# Reading side-chain substitutions at the surface of ApaG

The only tryptophan of the target, protein ApaG, sits on a β-strand, within a site built largely from strands and their connecting loops. A 65-residue minibinder meets this surface with two helices and the long loop between them.

Target sequence: MINAPRVCVQIQSFYVESQSEPDEERFVFAYTVTVRNLGRHEVQLLGRYWLITNGNGRQTEVQGEGVVGEQPIIEPGGEFQYTSGAVMETPLGTMEGHYHMVDHQSKAFQVPIPVFRLAIPSLIH

Starting binder: SEEEEQKILMELFLLLLKLYIENARKKGKKPEHLPFDFISNKNSGESFEERKEKLKKYAEEVLKQ

Structure prediction before any mutation:
């Protein structure tokens, strides 16, 4: 499968204390996504889907075309990195989802995003 | 330098985040996910000034709502 799309997603998140207000059940997080094209042909990111689950089990779905108002083309061996934010009502929650992409032949495929945690620092060592 | 530029963009992003949350609070709304992002590295070929202006336009859109 040397010519099949190979896309890797890496996420780092951090708590934004300055914009959070725990007494009002507001916990703000930023997360940085790195999307790497490990394949031999360009791919294009068309859209994203997120499922955000807070500590109470309440879920929010986010769907959007592109990122940063764009549908970037990621060259072979290249990467695209962006930062966004989430506001939760609990100090712990999760995000998961996928990207919708097309390969160099305009064939659609999805790249899953494994679930990751958003947590305030006191819940992380 | 590229490092200084990314720091400035992050600071602008955090300011926009503050603006969005404060505006939603004034309207009695519960913000959940931000409607904006910023490019944090070597993307698309956009200049630093273009990325800065995009963030400022997002701020203007937030204020209109």
């Amino acid at each position: 499968m040397i010519n099949a799309p190979r896309v890797c997603v890496q996420i780092q998140s951090f708590y934004v204390e300055s914009q959070s207000e725990p007494d009002e059940e507001r916990f703000v997080f930023a997360y940085t996504v790195t999307v790497r094209n490990l394949g031999r042909h360009e791919v294009q990111l068309l859209g994203r889907y997120w499922l955000i689950t807070n500590g109470n089990g309440r879920q929010t779905e986010v769907q959007g075309e592109g990122v940063v108002g764009e549908q970037p083309i990621i060259e072979p061996g290249g990467e695209f990195q962006y930062t966004s934010g989430a506001v939760m009502e609990t100090p712990l929650g999760t995000m998961e989802g996928h990207y919708h992409m097309v390969d160099h032949q305009s064939k659609a495929f999805q790249v899953p995003i494994p679930v990751f945690r958003l947590a305030i620092p006191s819940l992380i060592h | 330098s590229e490092e200084e530029e990314q720091k400035i963009l992050m600071e602008l992003f955090l300011l926009l985040l503050k603006l969005y949350i404060e505006n939603a609070r004034k309207k009695g709304k519960k913000p959940e996910h931000l409607p904006f992002d910023f490019i944090s590295n070597k993307n698309s070929g956009e200049s630093f000034e273009e990325r800065k202006e995009k963030l400022k336009k997002y701020a203007e859109e937030v204020l209109k709502q």

All structures and binding effects here come from computation, and only experiments could confirm them. Each design is compared with the template, the best binder so far. Substitutions are always in the binder, and they carry forward only when a design becomes the template.

## 1. Position 30

Arginine in place of Lys30 leaves predicted binding about the same. Either loop residue forms a salt bridge with target Glu89, so the two positive side chains seem interchangeable. The template keeps lysine.

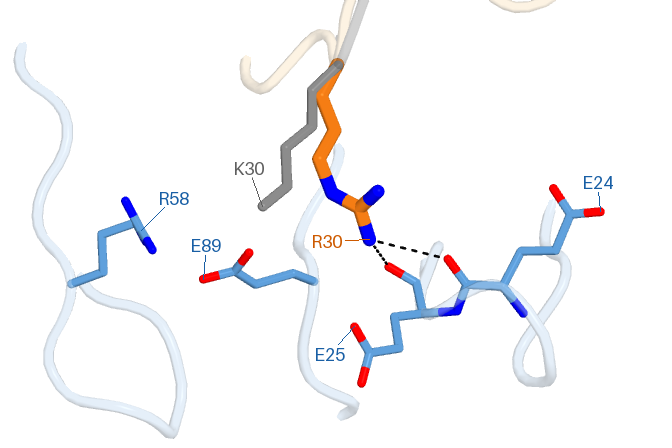
Arginine (orange) in place of Lys30 (gray), with target residues including Arg58 and Glu89 in blue. The close-ups each come from a single predicted structure, whose polar contacts are dashed; only those that persist from model to model count as bonds in the text.

## 2. Positions 38 and 46

Methionine in place of Phe38 and tyrosine in place of Glu46 bring a large predicted gain. Like phenylalanine, Met38 lies against target Thr83 and pairs with its backbone. Tyr46 only grazes the target, but it removes a negative charge near ApaG's Glu70. Relief of that repulsion may help, although the two loop substitutions cannot be judged separately. This design becomes the template.

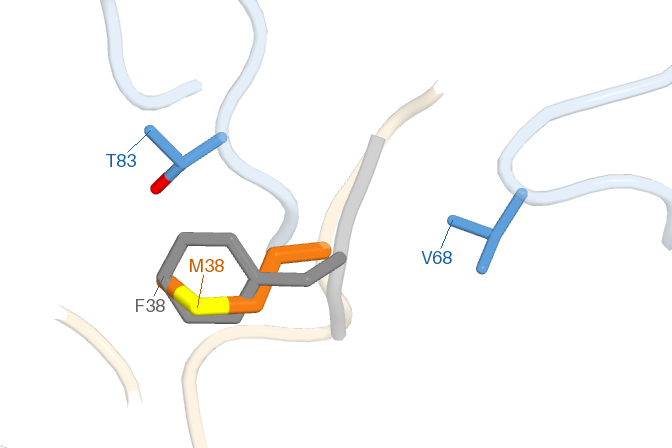
Methionine in place of Phe38, beside target Val68 and Thr83.

## 3. Position 17

Methionine in place of Leu17 is predicted to improve binding, and it carries forward. Both side chains reach from the first helix to target Val28, so the contacts offer no clear explanation. An unbranched, flexible chain may simply fit more easily.

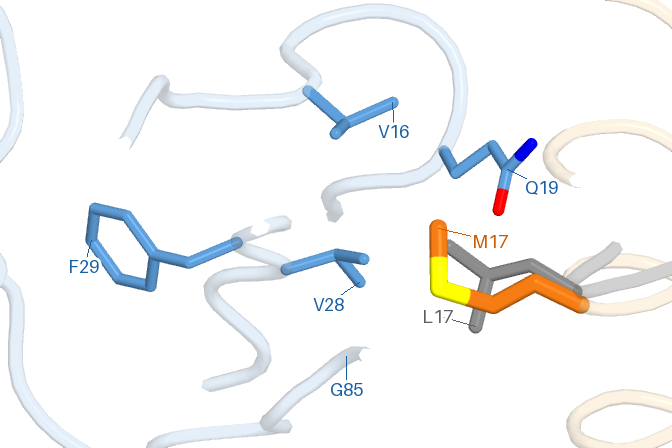
Methionine in place of Leu17, near target Val16, Gln19 and Val28.

## 4. Positions 21 and 37

Leucine in place of Ile21 and glycine in place of Asp37 give a predicted gain and a new template. Leu21 preserves the helix's contacts with target Val28 and Val87. Gly37 gives up a salt bridge to target Arg48 and hydrogen bonds to target Val68 and Ser84. Glycine may relax the loop or avoid the cost of burying a charge, though leucine could also contribute.

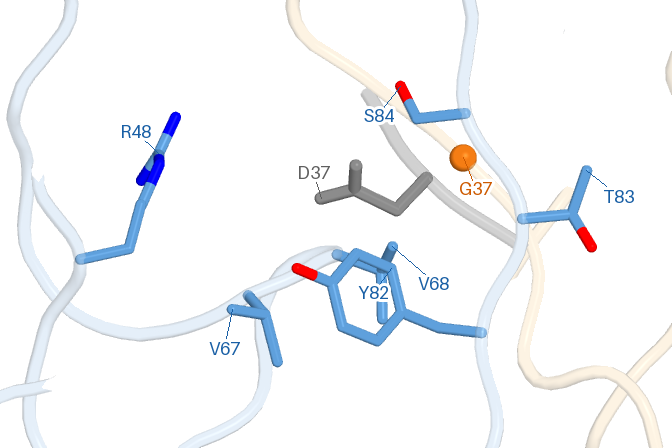
Glycine in place of Asp37, with target Arg48, Val68 and Ser84.

## 5. Positions 13 and 37

Tryptophan in place of Phe13 and serine in place of Gly37 are predicted to impair binding greatly. Trp13 adds contacts with target Ala30 and Gly85, and Ser37 hydrogen-bonds to target Ser84. However, the first helix loses contacts with target Val16, Gln19 and Val28, perhaps because the larger ring props it away.

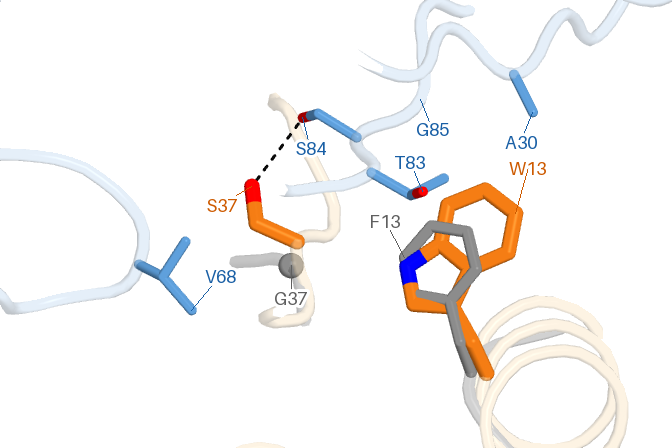
Tryptophan in place of Phe13 and serine in place of Gly37, around target Ala30, Val68 and Ser84.

## 6. Positions 14 and 39

With phenylalanine in place of Leu14 and valine in place of Ile39, the result is a predicted loss. The new ring reaches ApaG's own Phe14, but binder Met17 and Leu21 lose contacts with target valines. In the loop, the shorter Val39 retains target Phe80 but no longer reaches target Glu70. Either disturbance could be responsible.

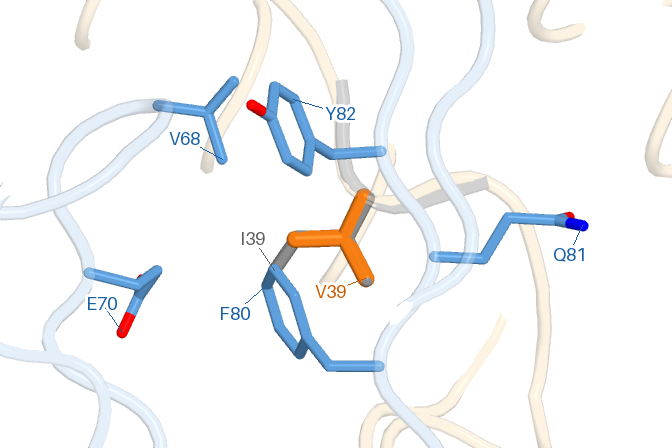
Valine in place of Ile39, near target Glu70 and Phe80.

## 7. Positions 38 and 39

Phenylalanine in place of Met38, paired with valine in place of Ile39, produces a large predicted loss. Phe38 maintains the contacts with target Thr83, while Val39 again falls short of target Glu70 and the first helix loses some packing. Two losses involving valine suggest that isoleucine's extra carbon is useful.

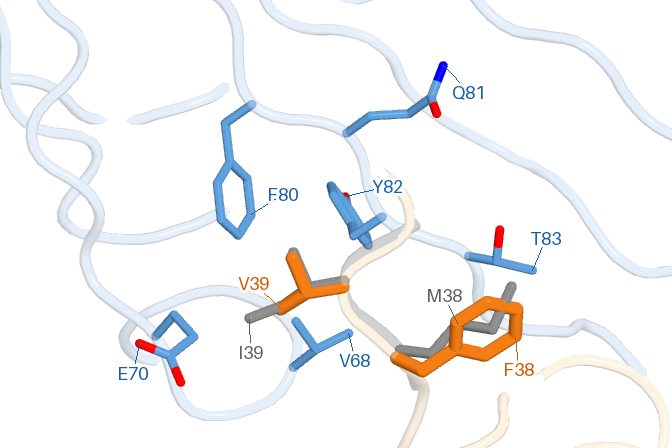
Phenylalanine in place of Met38 and valine in place of Ile39, with target Glu70, Phe80 and Thr83.

## 8. Positions 32, 37, 44 and 58

Serine in place of both Glu32 and Gly37, lysine in place of Ser44 and methionine in place of Tyr58 are predicted to impair binding. Ser32 forfeits a salt bridge to target Arg58, Lys44 leaves target Phe80 and Gln81, and Met58 loses target Gly69. The hydrogen bond from Ser37 to target Ser84 apparently cannot compensate.

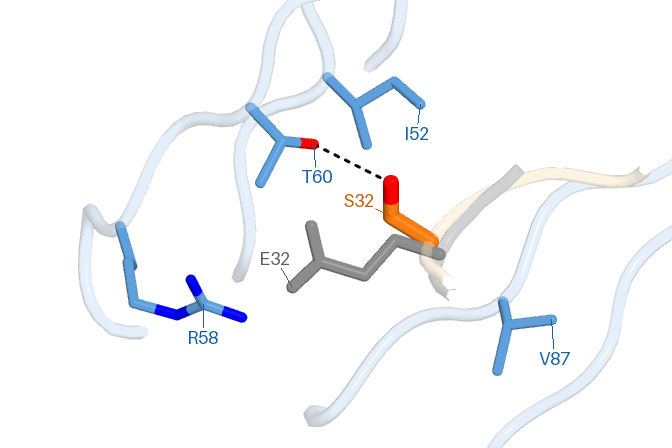
Serine in place of Glu32, beside target Arg58, Thr60 and Val87.

## 9. Positions 38, 40, 41 and 44

Lysine in place of both Met38 and Ser44, arginine in place of Ser40 and tyrosine in place of Asn41 cause a large predicted loss. Backbone pairing survives, and Tyr41 finds target Glu70, Pro72 and Phe80. Yet the original side-chain hydrogen bonds to target Glu79, Gln81 and Thr83 disappear, suggesting that small polar residues suit positions 40 to 44.

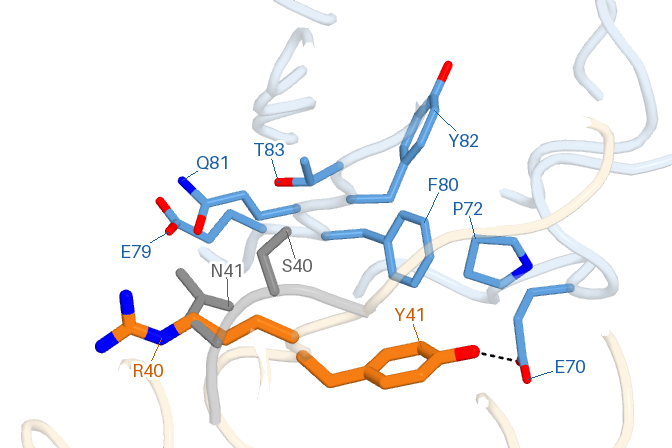
Arginine in place of Ser40 and tyrosine in place of Asn41, with target Glu70, Phe80 and Gln81.

## 10. Position 32

Alanine in place of Glu32 makes no appreciable difference to predicted binding, so the template stands. Ala32 still touches target Thr60 and pairs with the backbone of target Val87. The salt bridge to target Arg58 appears dispensable, possibly because repulsion from target Glu89 disappears with it.

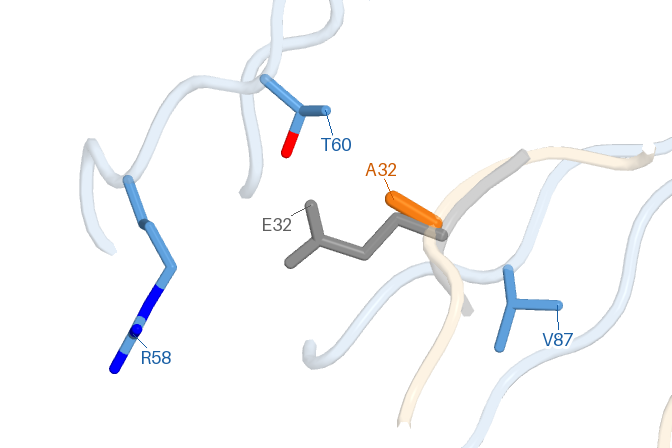
Alanine in place of Glu32, near target Arg58, Thr60 and Val87.

## 11. Position 40

Glycine in place of Ser40 is predicted to impair binding. The backbone bond to target Gln81 remains, but packing against target Gln81 and Tyr82 is gone, as are the hydrogen bonds to target Thr83. This single substitution points to a useful serine side chain, though added flexibility may also be costly.

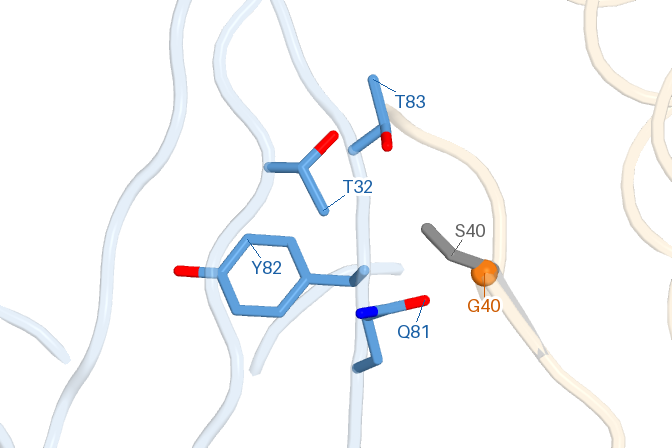
Glycine in place of Ser40, alongside target Gln81, Tyr82 and Thr83.

## 12. Positions 43 and 58

Serine in place of Asn43 and lysine in place of Tyr58 are predicted to be roughly neutral, and neither is kept. Ser43 only brushes target Glu79, while Lys58, on the second helix, loses tyrosine's contacts with target Val68 and Gly69. These contacts may be minor, or offset as binder Asn41 rearranges.

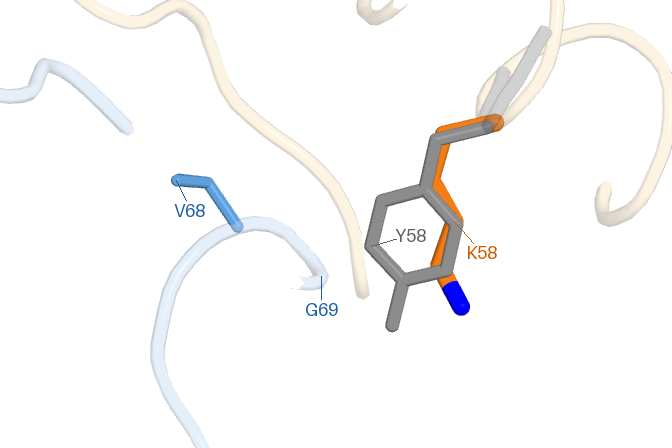
Lysine in place of Tyr58, with target Val68 and Gly69.

## 13. Positions 32, 33, 36 and 59

Alanine in place of Glu32, glutamate in place of His33 and isoleucine in place of both Phe36 and Ala59 are predicted to improve binding. Glu33 trades histidine's hydrogen bond with target Tyr31 for a salt bridge to target Arg48, and rests against ApaG's Trp50. That pairing plausibly helps, since Ala32 alone is neutral, Ile36 keeps the same backbone bond and Ile59 makes no lasting contact. No design isolates it, however. All four substitutions enter the template.

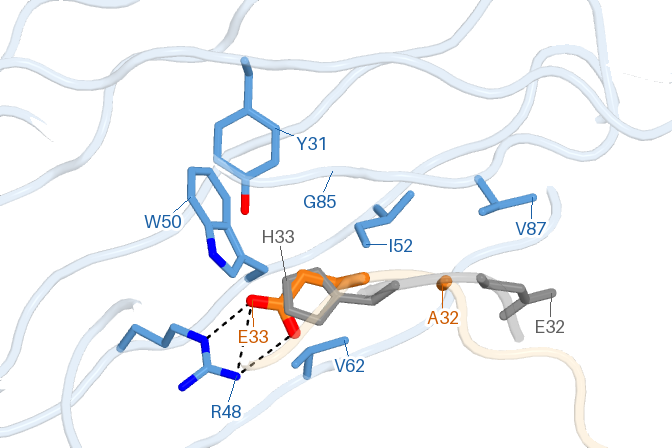
Glutamate in place of His33 and alanine in place of Glu32, with target Arg48, Trp50 and Val87.

## 14. Positions 37, 38, 39 and 46

Proline in place of both Gly37 and Ile39, phenylalanine in place of Met38 and leucine in place of Tyr46 lead to a large predicted loss. Residue 38 loses its backbone bond to target Thr83, Pro39 leaves target Glu70 and Phe80, and Leu46 cannot reproduce the template tyrosine's hydrogen bond to that glutamate. Proline restricts the backbone and lacks an amide hydrogen, so it probably disrupts strand pairing.

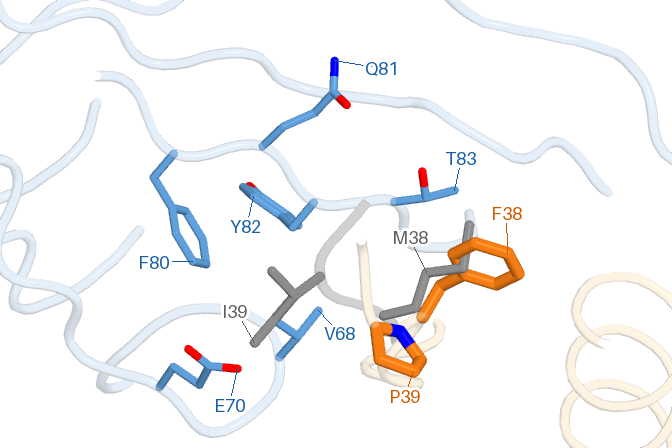
Phenylalanine in place of Met38 and proline in place of Ile39, near target Glu70, Phe80 and Thr83.

## 15. Positions 25, 33, 38 and 58

Tryptophan in place of Arg25, histidine in place of Glu33, arginine in place of Met38 and alanine in place of Tyr58 add up to a predicted loss. Trp25 and His33 give up salt bridges to target Glu21 and Arg48 respectively, and Ala58 loses hydrogen bonds to the backbone of target Val68 and Gly69. Arg38 still holds target Thr83, so the missing polar contacts seem the likelier cause.

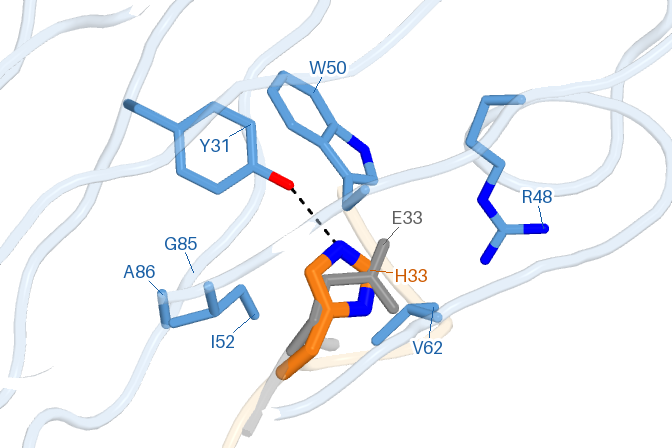
Histidine in place of Glu33, among target Tyr31, Arg48, Trp50 and Ile52.

## 16. Positions 33 and 34

Aspartate in place of Glu33 and glycine in place of Leu34 are predicted to impair binding severely. The binder shifts on the target. Asp33 leaves target Arg48 and Trp50 and lies near the like-charged target Glu89, while residue 34 switches its backbone pairing from target Gly85 to Val87. A shorter acid beside a flexible glycine may let the loop slip.

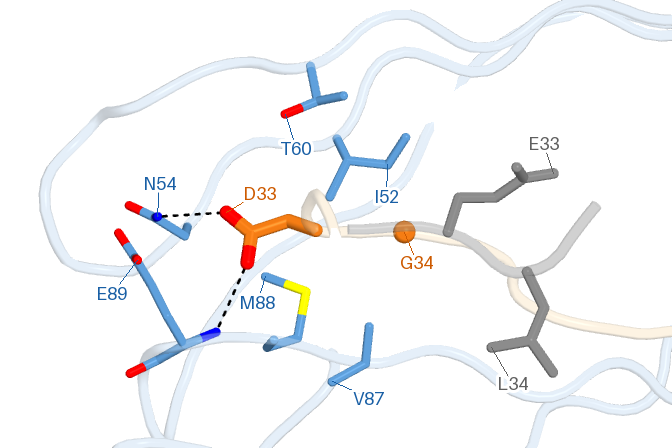
Aspartate in place of Glu33 and glycine in place of Leu34, with the old binder overlaid on the new pose near target Asn54, Val87 and Glu89.

## 17. Positions 17 and 34

Tryptophan in place of Met17 and phenylalanine in place of Leu34 yield a large predicted loss. Both rings touch more target residues than their predecessors, but binder Leu21 loses target Val28 and Val87. The added bulk appears to crowd out a neighbor.

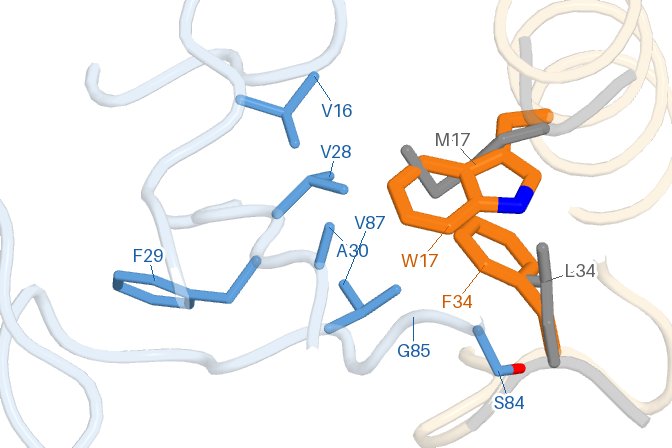
Tryptophan in place of Met17 and phenylalanine in place of Leu34, around target Val28, Gly85 and Val87.

## 18. Positions 17 and 44

Phenylalanine in place of Met17, with tryptophan in place of Ser44, is predicted to impair binding sharply. Phe17 exchanges target Val16 for Gly85 and Val87. Trp44 spreads over target Pro72, Glu79 and Phe80 but lacks serine's hydrogen bond to the backbone of target Gln81. Broader contact seems a poor substitute for the original fit.

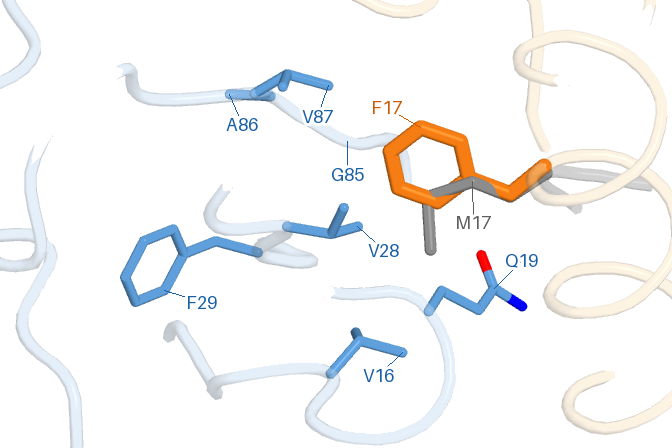
Phenylalanine in place of Met17, near target Val16, Val28 and Val87.

## 19. Positions 17 and 41

Tyrosine in place of Met17 and leucine in place of Asn41 result in a predicted loss. Tyr17 hydrogen-bonds to the backbone of target Phe29 and Ala86 but leaves target Val16. Nonpolar Leu41 cannot replace asparagine's hydrogen bonds to target Glu79 and Gln81. Either substitution could account for the outcome.

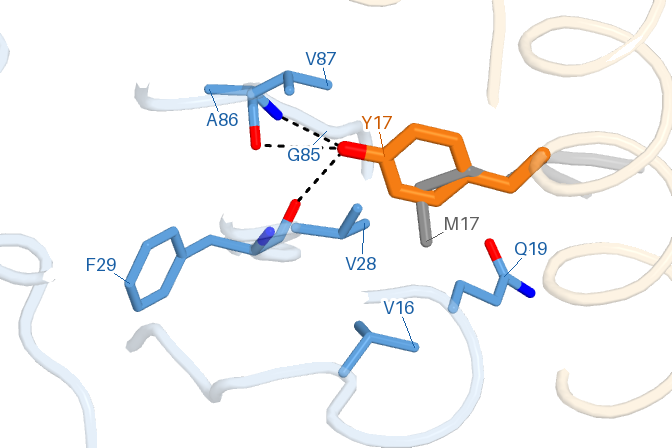
Tyrosine in place of Met17, with target Val16, Phe29 and Ala86.

## What ApaG asks of a binder

Design 13 is the best overall, with a confidently modelled interface and a large predicted gain over the start. It carries nine substitutions: Met17, Leu21, Ala32, Glu33, Ile36, Gly37, Met38, Tyr46 and Ile59.

Final binder: SEEEEQKILMELFLLLMKLYLENARKKGKKPAELPIGMISNKNSGYSFEERKEKLKKYIEEVLKQ

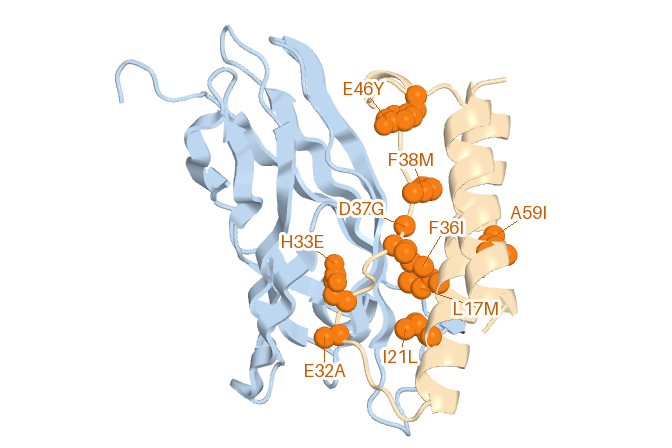
The final complex, with ApaG pale blue, the binder pale orange and side chains that differ from the start as orange spheres.

The predictions favor a binder loop whose backbone at positions 32, 34, 38 and 40 pairs with the target strand running from Gln81 to Val87. Along this loop they favor glutamate at 33 facing target Arg48 and Trp50, glycine at 37, and hydrophobic Leu34, Met38 and Ile39. Small polar side chains at 40, 41 and 44 supply hydrogen bonds, and tyrosine at 46 avoids placing an acid beside target Glu70. On the first helix, they favor Phe13 against the target's strands, with aliphatic Leu14, Met17 and Leu21 covering its valines.

Single substitutions support Met17 and Ser40 directly, whereas the other preferences are inferred from combinations. Binder positions 30 and 32 tolerate the single changes tried. The predictions argue against aromatic rings at 17, prolines in the paired loop, shortening residues 33, 34 or 39, and bulk that gains contacts at a neighbor's expense.